# Notebook: nanobody variants against a DUF1805 domain-containing protein

The target is a DUF1805 domain-containing protein, and the binder is a nanobody.

Target sequence: MVVYVSLSIIVVKLIKQEGKKFFGIKVDLGNAPLLIIKGESGYVMCGYLNINVAEKLGDIAAMVRGVKTIDEILDKEIYAVTSKAKELGIREGMKVHEILKLL

Starting nanobody, numbered sequentially along the chain: QVQLVESGGGLVQAGGSLRLSCAASGFTSNDYTAYWYRQAPGKEREWVAAIGSDGSTTRYADSVKGRFTISRDNAKNTVYLQMNSLKPEDTAVYYCNVLSRDSSGKLVHYWGQGTQVTVSA

Backbone model:
Amino acid sequence: MVVYVSLSIIVVKLIKQEGKKFFGIKVDLGNAPLLIIKGESGYVMCGYLNINVAEKLGDIAAMVRGVKTIDEILDKEIYAVTSKAKELGIREGMKVHEILKLL
Amino acid sequence: QVQLVESGGGLVQAGGSLRLSCAASGFTSNDYTAYWYRQAPGKEREWVAAIGSDGSTTRYADSVKGRFTISRDNAKNTVYLQMNSLKPEDTAVYYCNVLSRDSSGKLVHYWGQGTQVTVSA
Repeated sequence: MVVYVSLSIIVVKLIKQEGKKFFGIKVDLGNAPLLIIKGESGYVMCGYLNINVAEKLGDIAAMVRGVKTIDEILDKEIYAVTSKAKELGIREGMKVHEILKLL
Repeated sequence: QVQLVESGGGLVQAGGSLRLSCAASGFTSNDYTAYWYRQAPGKEREWVAAIGSDGSTTRYADSVKGRFTISRDNAKNTVYLQMNSLKPEDTAVYYCNVLSRDSSGKLVHYWGQGTQVTVSA
């Protein structure tokens, strides 16, 4: 088994909200970070990821923009959503912390 | 005028079952997301379950997963919560909540008045 660990490049942070666990993931890509908050069955993505691909795959996903840290995501307004996310009541303009329980 | 009326609450022994209903009226379509919340005495209201407009996508709080099932009958505009293996910790007022658009097109959460569920040891 080969294990590669670099805390300066990849950060995984546990987020607990309303009795549920979520994982914030930050990958330092150089000019801006790749950022995700992954829940049990859905996720929040940053602008590096493709919402149209998430839509085609049937993902429960919401997109934010203009974030540099995992914690910033929680208070950001959702910019775009997949149709599966809309079924759960997730909408553009909502803040991530308001809908995290649905992921 | 939109109205949500919960029913099916009551007193039940631990390990028992109850089925809650939420009759939704005043909606012109089934294009709404429905939720159940509950509030125990002295505690904040907490989310329990969610169901999408076509009934196929559901979500549950971890504390009820495997014991509760949310469903809907769109022909009757009714949302259900089947509660099995009830525990004293499930004692609360249960509220139906619907996310839908109002007459101006804005998304609004509508709330029912709640139904009491009491689970005795």

All structures and binding effects below were computed from models, and none has been tested at the bench.

## L99T/R101E

Both changes fell in CDR3. In the starting design, the baseline here, L99 packed on the target's G89, and R101 sat near the target's R91, positive beside positive. The mutant swapped leucine for a smaller, polar threonine and reversed the charge at 101.

Checked L99T/R101E in silico; it looks like a large binder downgrade. The baseline stayed as it was. The mutant's contacts could not be modeled reliably. Threonine probably offers G89 less greasy surface, but the contacts don't explain why an acid near R91 failed to help.

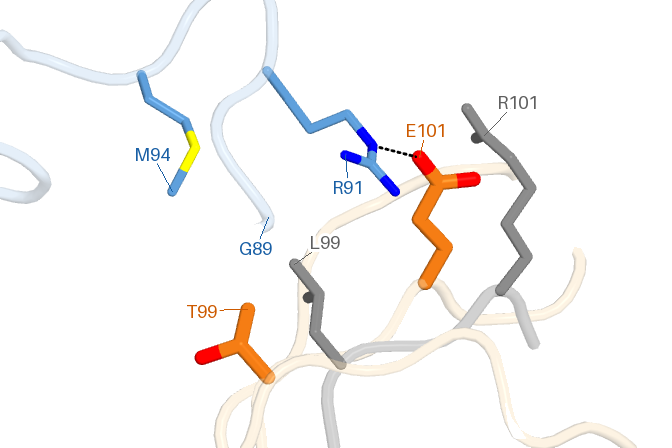
Close-up of L99T and R101E, with target residues G89, R91 and M94 in blue, the old side chains in gray and the new ones in orange. Here and below, any dashes link polar atoms that lie close in one sampled model; the text follows the consensus of the predictions, so the two can differ.

## N30S/T57V

N30, in CDR1, had no steady contact with the target. T57, in CDR2, hydrogen-bonded to the target's E87 and packed on its L88. Valine is close to threonine in size but cannot make that hydrogen bond.

Carrying N30S/T57V, the binder forms a predicted interaction with the target that matches that of the baseline, which was kept. S30 also lacked a steady contact, while V57 packed on both E87 and L88. The added packing may have offset the lost hydrogen bond.

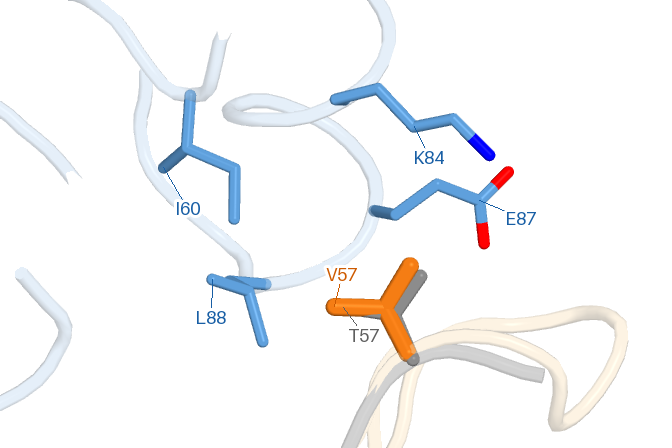
Close-up of T57V beside target residues I60, K84, E87 and L88.

## G52P/S56Y/L99F

G52 and S56, both in CDR2, made only marginal contact with E87. L99 again packed on G89. The mutant put a rigid proline at 52 and larger aromatic side chains at 56 and 99.

The G52P/S56Y/L99F variant is predicted to bind the target far less avidly than the baseline, which was retained. No trustworthy arrangement of the new side chains emerged. Proline's rigidity or the extra bulk may be to blame, but the three changes were not separated.

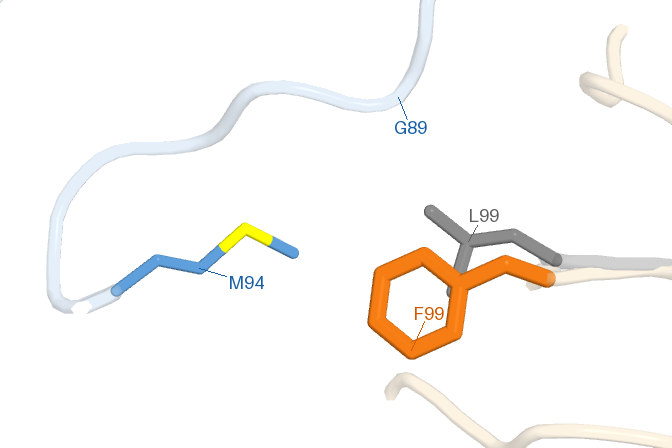
Close-up of L99F, laid onto the earlier design's pose, near target residues G89 and M94.

## T57W/R101D

Position 57 was changed again, this time to a large aromatic, in place of the threonine that bonded to E87 and packed on L88. In CDR3, R101, close to the like-charged R91, became an aspartate.

The T57W/R101D variant is thought to leave this binder much less able to bind the target, so the baseline was unchanged. Its interface could not be placed with confidence. Tryptophan may simply be too big for the space beside E87 and L88. As with R101E, an acid at 101 came with a poor prediction, though never on its own.

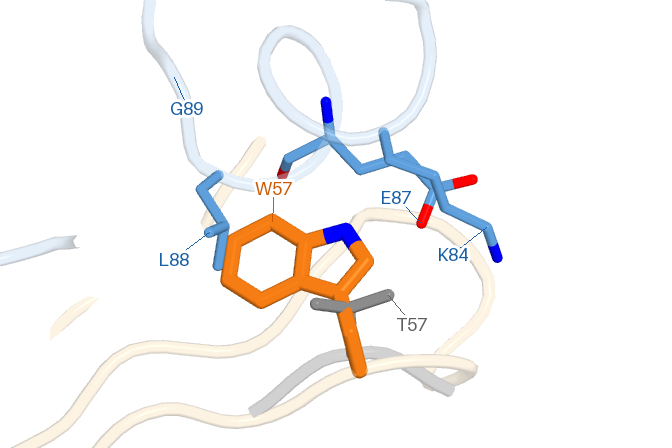
Close-up of T57W, laid onto the earlier design's pose, near target residues K84, E87, L88 and G89.

## D54S/T57I/S103Y

D54, in CDR2, sat close to E87, two negative charges facing each other. T57 had its hydrogen bond to E87 and its packing on L88. S103, in CDR3, had no steady contact. The mutant removed the acid at 54, made 57 greasier and put an aromatic at 103.

Checked D54S/T57I/S103Y in silico; it looks like a binder upgrade, and all three changes were carried forward. S54 now hydrogen-bonded to E87, and I57 packed on K84, E87 and L88. S53 gained a backbone-to-backbone hydrogen bond with E87, while Y103 still touched nothing steadily. Relief of the charge clash at E87 is a likely contributor, but the changes were not tested singly.

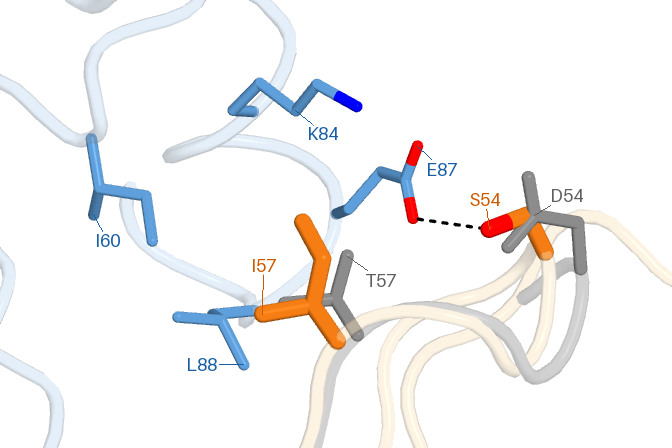
Close-up of D54S and T57I, with target residues I60, K84, E87 and L88.

## Y35L/I57V

In the new baseline, Y35 of CDR1 hydrogen-bonded through its side chain to the backbone of the target's L88 and packed on L102. I57 packed on K84, E87 and L88. Leucine at 35 has no hydroxyl, and valine at 57 is slightly shorter than isoleucine.

Carrying Y35L/I57V, the binder forms a predicted interaction with the target that is far weaker than that of the baseline, which stood. The new contacts were too uncertain to read. Loss of the tyrosine's hydrogen bond is the plainest candidate, since leucine cannot replace it.

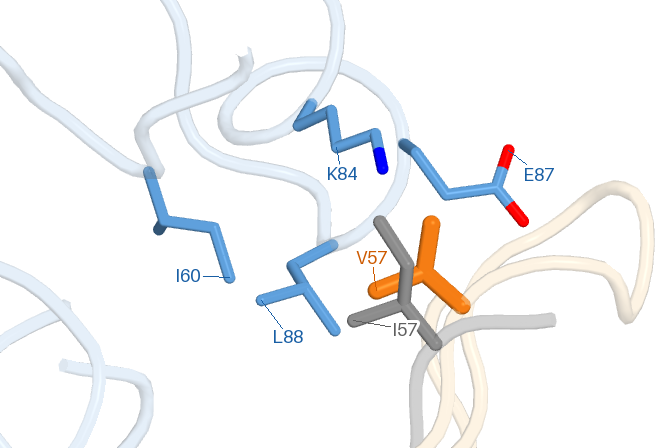
Close-up of I57V, with target residues I60, K84, E87 and L88.

## I51R/R59Q

I51, in CDR2, had no steady target contact. R59, also in CDR2, packed on L88 and L102 and hydrogen-bonded to the backbone of L102. The mutant placed a long positive side chain at 51 and a shorter, neutral one at 59.

The I51R/R59Q variant is likely to bind the target far less avidly than the baseline, by prediction, and was not kept. The model gave no dependable view of either new residue. Glutamine is polar but shorter than arginine, so it may not reach the same partners; a charge in place of greasy I51 may also have been costly.

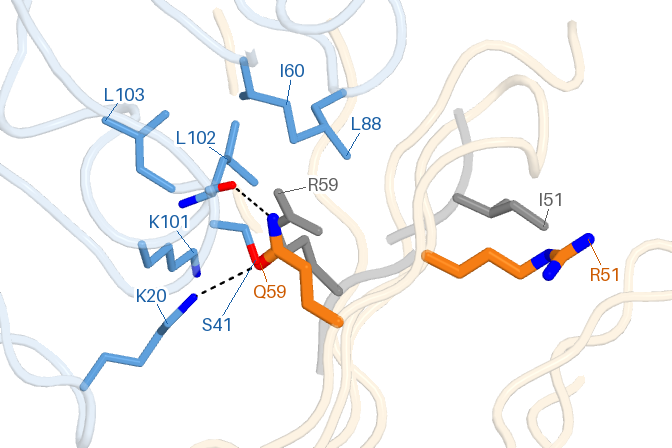
Close-up of I51R and R59Q, with target residues K20, S41, I60, L88, K101, L102 and L103.

## A50L/S54H/R59F

All three changes were in CDR2. A50 only grazed L102, S54 hydrogen-bonded to E87, and R59 held L88 and L102 by packing and the L102 backbone by a hydrogen bond. Leucine and histidine added bulk, while phenylalanine removed the arginine's charge and its hydrogen-bonding ability.

The A50L/S54H/R59F variant is thought to leave this binder much less able to bind the target, on the computed evidence. The baseline held. None of the replacement contacts could be trusted. Phenylalanine cannot make R59's hydrogen bond, which may account for part of the drop.

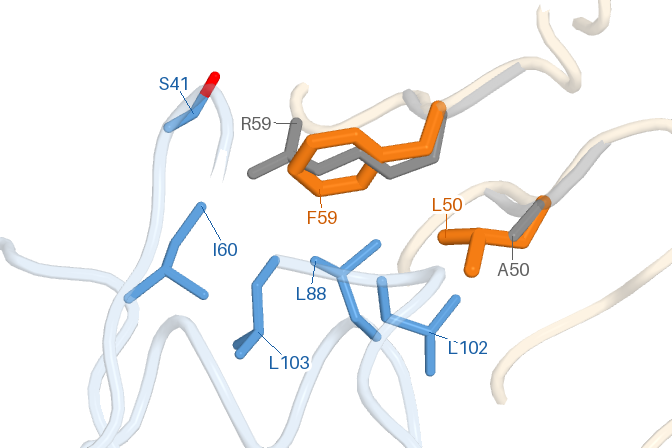
Close-up of A50L and R59F, laid onto the earlier design's pose, near target residues S41, I60, L88, L102 and L103.

## T33F/G52K

T33, in CDR1, hydrogen-bonded to the backbones of E87 and G89 and packed on L88 and G89. G52, in CDR2, lightly touched E87 and L88. The mutant brought in a bulky aromatic at 33 and a long, positive lysine at 52.

Checked T33F/G52K in silico; it looks like a steep binder downgrade, so the baseline carried on. The mutant's interface was left unresolved. Phenylalanine is much larger than threonine and may crowd this spot. Lysine's charge could in principle suit E87, but no such benefit showed in the prediction.

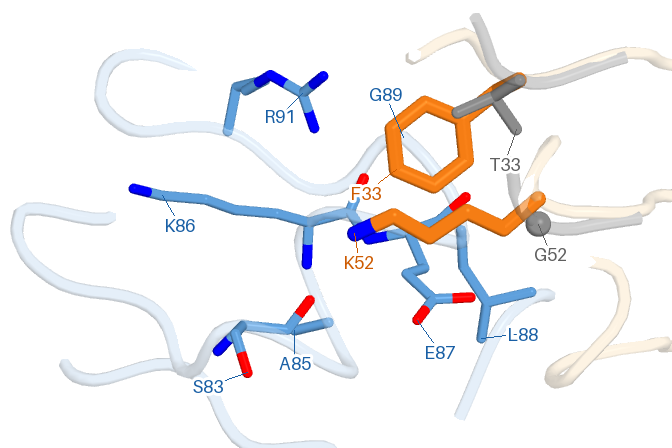
Close-up of T33F and G52K, laid onto the earlier design's pose, near target residues S83, A85, K86, E87, L88, G89 and R91.

## T33A/L107E

T33 was changed again, now to a smaller residue that lacks its hydroxyl and so its hydrogen bonds to E87 and G89. In CDR3, L107 packed on R91, and the mutant put a negative glutamate there.

Carrying T33A/L107E, the binder forms a predicted interaction with the target that is stronger than that of the baseline, and the mutant became the new baseline. A33 kept its packing on L88. E107 packed on R91 and formed a salt bridge with it. That pairing of opposite charges probably outweighed the hydrogen bonds lost at 33.

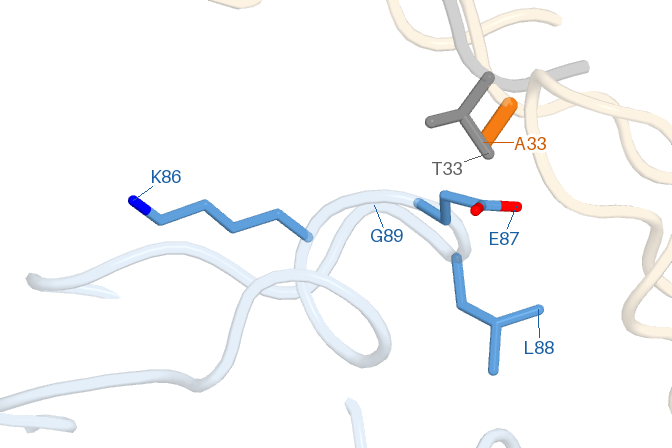
Close-up of T33A, with target residues K86, E87, L88 and G89.

## Y35S/I57F

Y35 still bonded to the L88 backbone and packed on L102. I57 now packed on I60, K84, E87 and L88. Serine is far smaller than tyrosine, whereas phenylalanine is larger than isoleucine and aromatic.

The Y35S/I57F variant is predicted to bind the target far less avidly than the baseline, which remained in place. S35 had no steady contact, while F57 touched the same four residues as I57 had. The visible loss is therefore at 35, where serine is probably too short to reach the target.

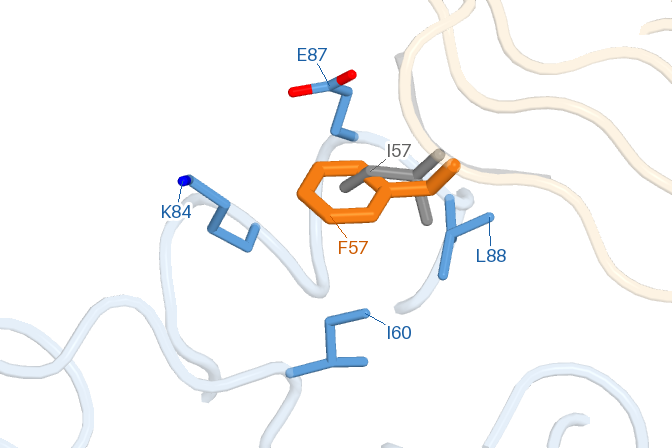
Close-up of I57F, with target residues I60, K84, E87 and L88.

## S53G/V108Q

S53, in CDR2, shared a backbone-to-backbone hydrogen bond with E87. V108, in CDR3, had no steady target contact. Glycine drops the side chain at 53, and glutamine makes 108 polar.

The S53G/V108Q variant is thought to leave this binder better able to bind the target, according to the models, and both changes were carried forward. G53 kept its backbone bond to E87, S54 added a backbone hydrogen bond to the same residue, and Q108 made no steady contact. Glycine's flexibility may have helped this loop settle against E87, though V108Q was never separated from it.

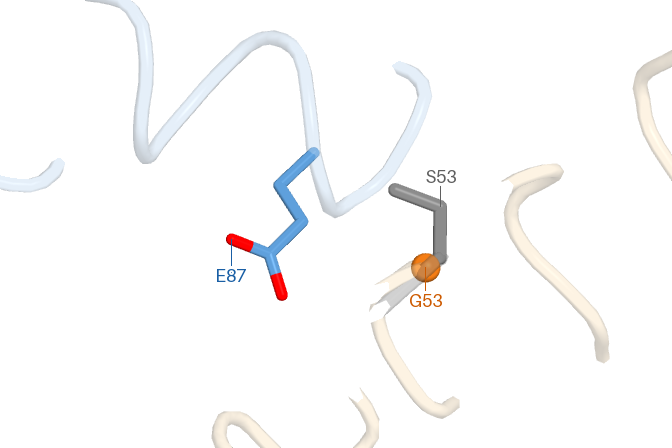
Close-up of S53G beside target residue E87.

## A33I/R59Y

A33 packed on L88. R59 packed on L88, L102 and L103 and hydrogen-bonded to the L102 backbone. The mutant enlarged position 33 and replaced the arginine with an aromatic that can still hydrogen-bond.

Checked A33I/R59Y in silico; it looks like a major binder downgrade, and the baseline was left alone. No reliable contacts could be read for either residue. Isoleucine's added bulk at 33 may not fit, and tyrosine lacks arginine's length and charge.

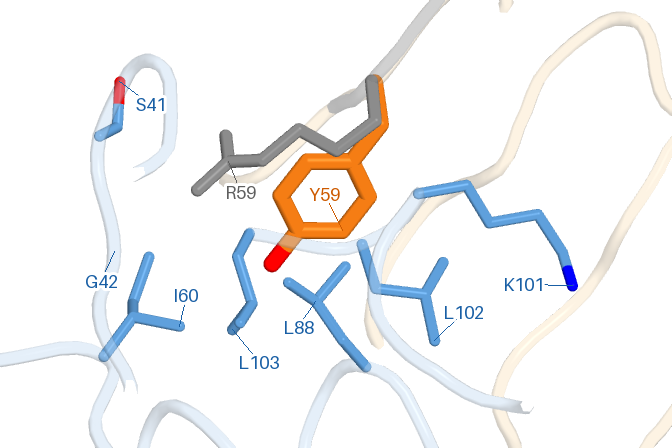
Close-up of R59Y, laid onto the earlier design's pose, near target residues S41, G42, I60, L88, K101, L102 and L103.

## I57T/E107L

This mutant returned two positions to their starting residues. I57 packed on I60, K84 and L88, and E107 held a salt bridge with R91.

Carrying I57T/E107L, the binder forms a predicted interaction with the target that is far weaker than that of the baseline, which was kept. T57 packed only on L88, and L107 packed on R91 without a salt bridge. Lost greasy contact and lost charge pairing both plausibly contributed.

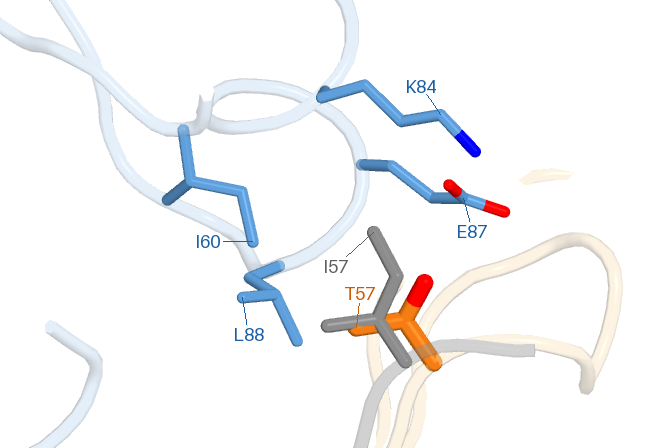
Close-up of I57T, with target residues I60, K84, E87 and L88.

## A33S/L99I

A33 packed on L88, and L99 packed on G89 and R91. Both changes were small: serine adds a hydroxyl to alanine, and isoleucine is leucine with its branch moved.

The A33S/L99I variant is likely to bind the target far less avidly than the baseline, by prediction, so neither change was adopted. S33 kept its packing on L88, but I99 had no steady contact. The shift in side-chain shape at 99 may explain that loss.

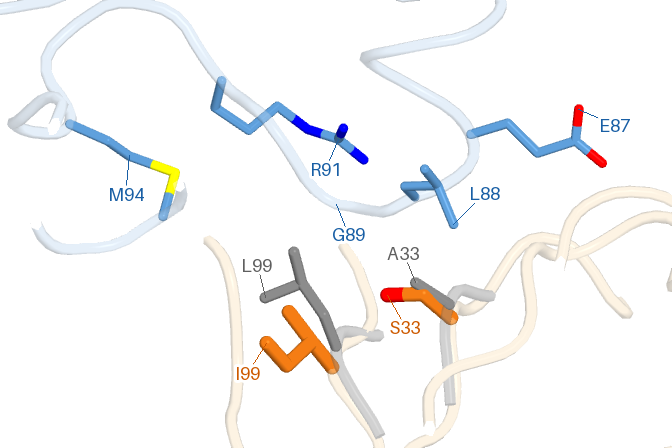
Close-up of A33S and L99I, with target residues E87, L88, G89, R91 and M94.

## A50Q/E107R

A50 made slight contact with L102, and E107 held its salt bridge with R91. Glutamine is larger and polar, and arginine reverses the charge at 107.

The A50Q/E107R variant is thought to leave this binder far less able to bind the target, as modeled, and the baseline was unaltered. Its new contacts remained unclear. Arginine opposite R91 would be expected to repel where glutamate attracted.

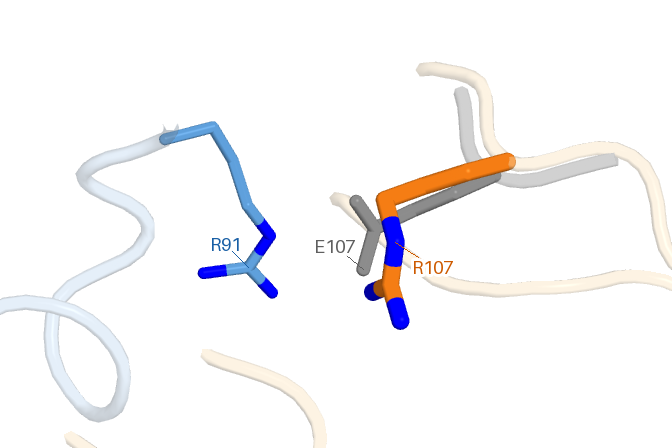
Close-up of E107R, laid onto the earlier design's pose, near target residue R91.

## I57F/R59F

I57 packed on I60, K84 and L88, while R59 packed on L88, L102 and L103 and bonded to the L102 backbone. Both became phenylalanine.

Checked I57F/R59F in silico; it looks like a severe binder downgrade, and the baseline stood. The new side chains had no dependable placement. Phenylalanine at 59 again removes the arginine's hydrogen bond, a likely part of the cost.

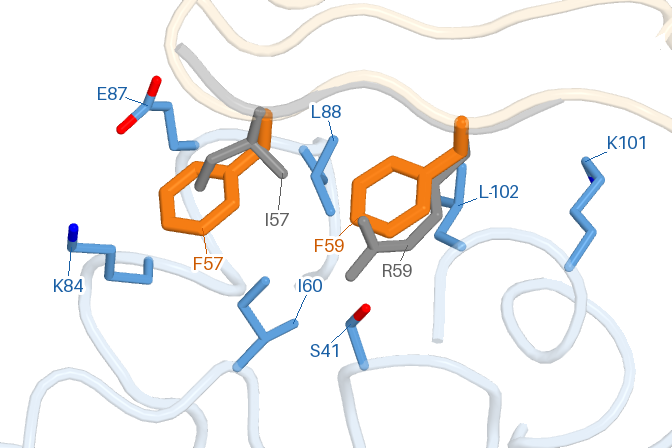
Close-up of I57F and R59F, laid onto the earlier design's pose, near target residues S41, I60, K84, E87, L88, K101 and L102.

## The final design

The best design overall was the S53G/V108Q mutant, which also carries D54S/T57I/S103Y and T33A/L107E. It is predicted to bind far better than the starting nanobody.

Final nanobody: QVQLVESGGGLVQAGGSLRLSCAASGFTSNDYAAYWYRQAPGKEREWVAAIGGSGSITRYADSVKGRFTISRDNAKNTVYLQMNSLKPEDTAVYYCNVLSRDYSGKEQHYWGQGTQVTVSA

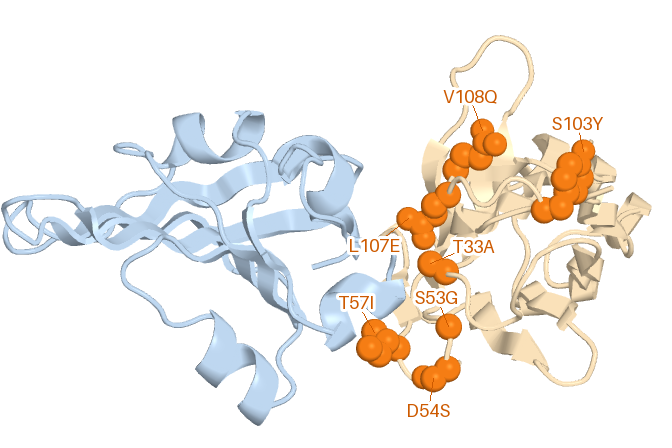
The whole final complex, with the target in pale blue, the binder in pale orange and the side chains that differ from the start as orange spheres.

## What this target wants from a binder

The predictions favor a binder that meets E87 and L88 with CDR1 and CDR2, L102 and L103 with R59, and R91 with CDR3.

Around E87, they favor small residues without negative charge: G53 and S54, which hydrogen-bond to it. Position 57 seems to want a mid-sized greasy side chain such as isoleucine. Threonine and valine gave no gain, and tryptophan and phenylalanine appeared only in poor mutants, always with another change.

Position 33 favors alanine against L88; phenylalanine, isoleucine and even serine came with large losses. Y35 and R59 are best left alone, since each combines packing with a side-chain hydrogen bond to the target's backbone, and every mutant that replaced either one fared far worse.

In CDR3, leucine at 99 looks best kept, as threonine, phenylalanine and isoleucine all accompanied large drops. An acid at 107 suits R91, but the same idea did not carry over to 101. Most changes were tested together, so these preferences are leads for single-change tests, not settled rules.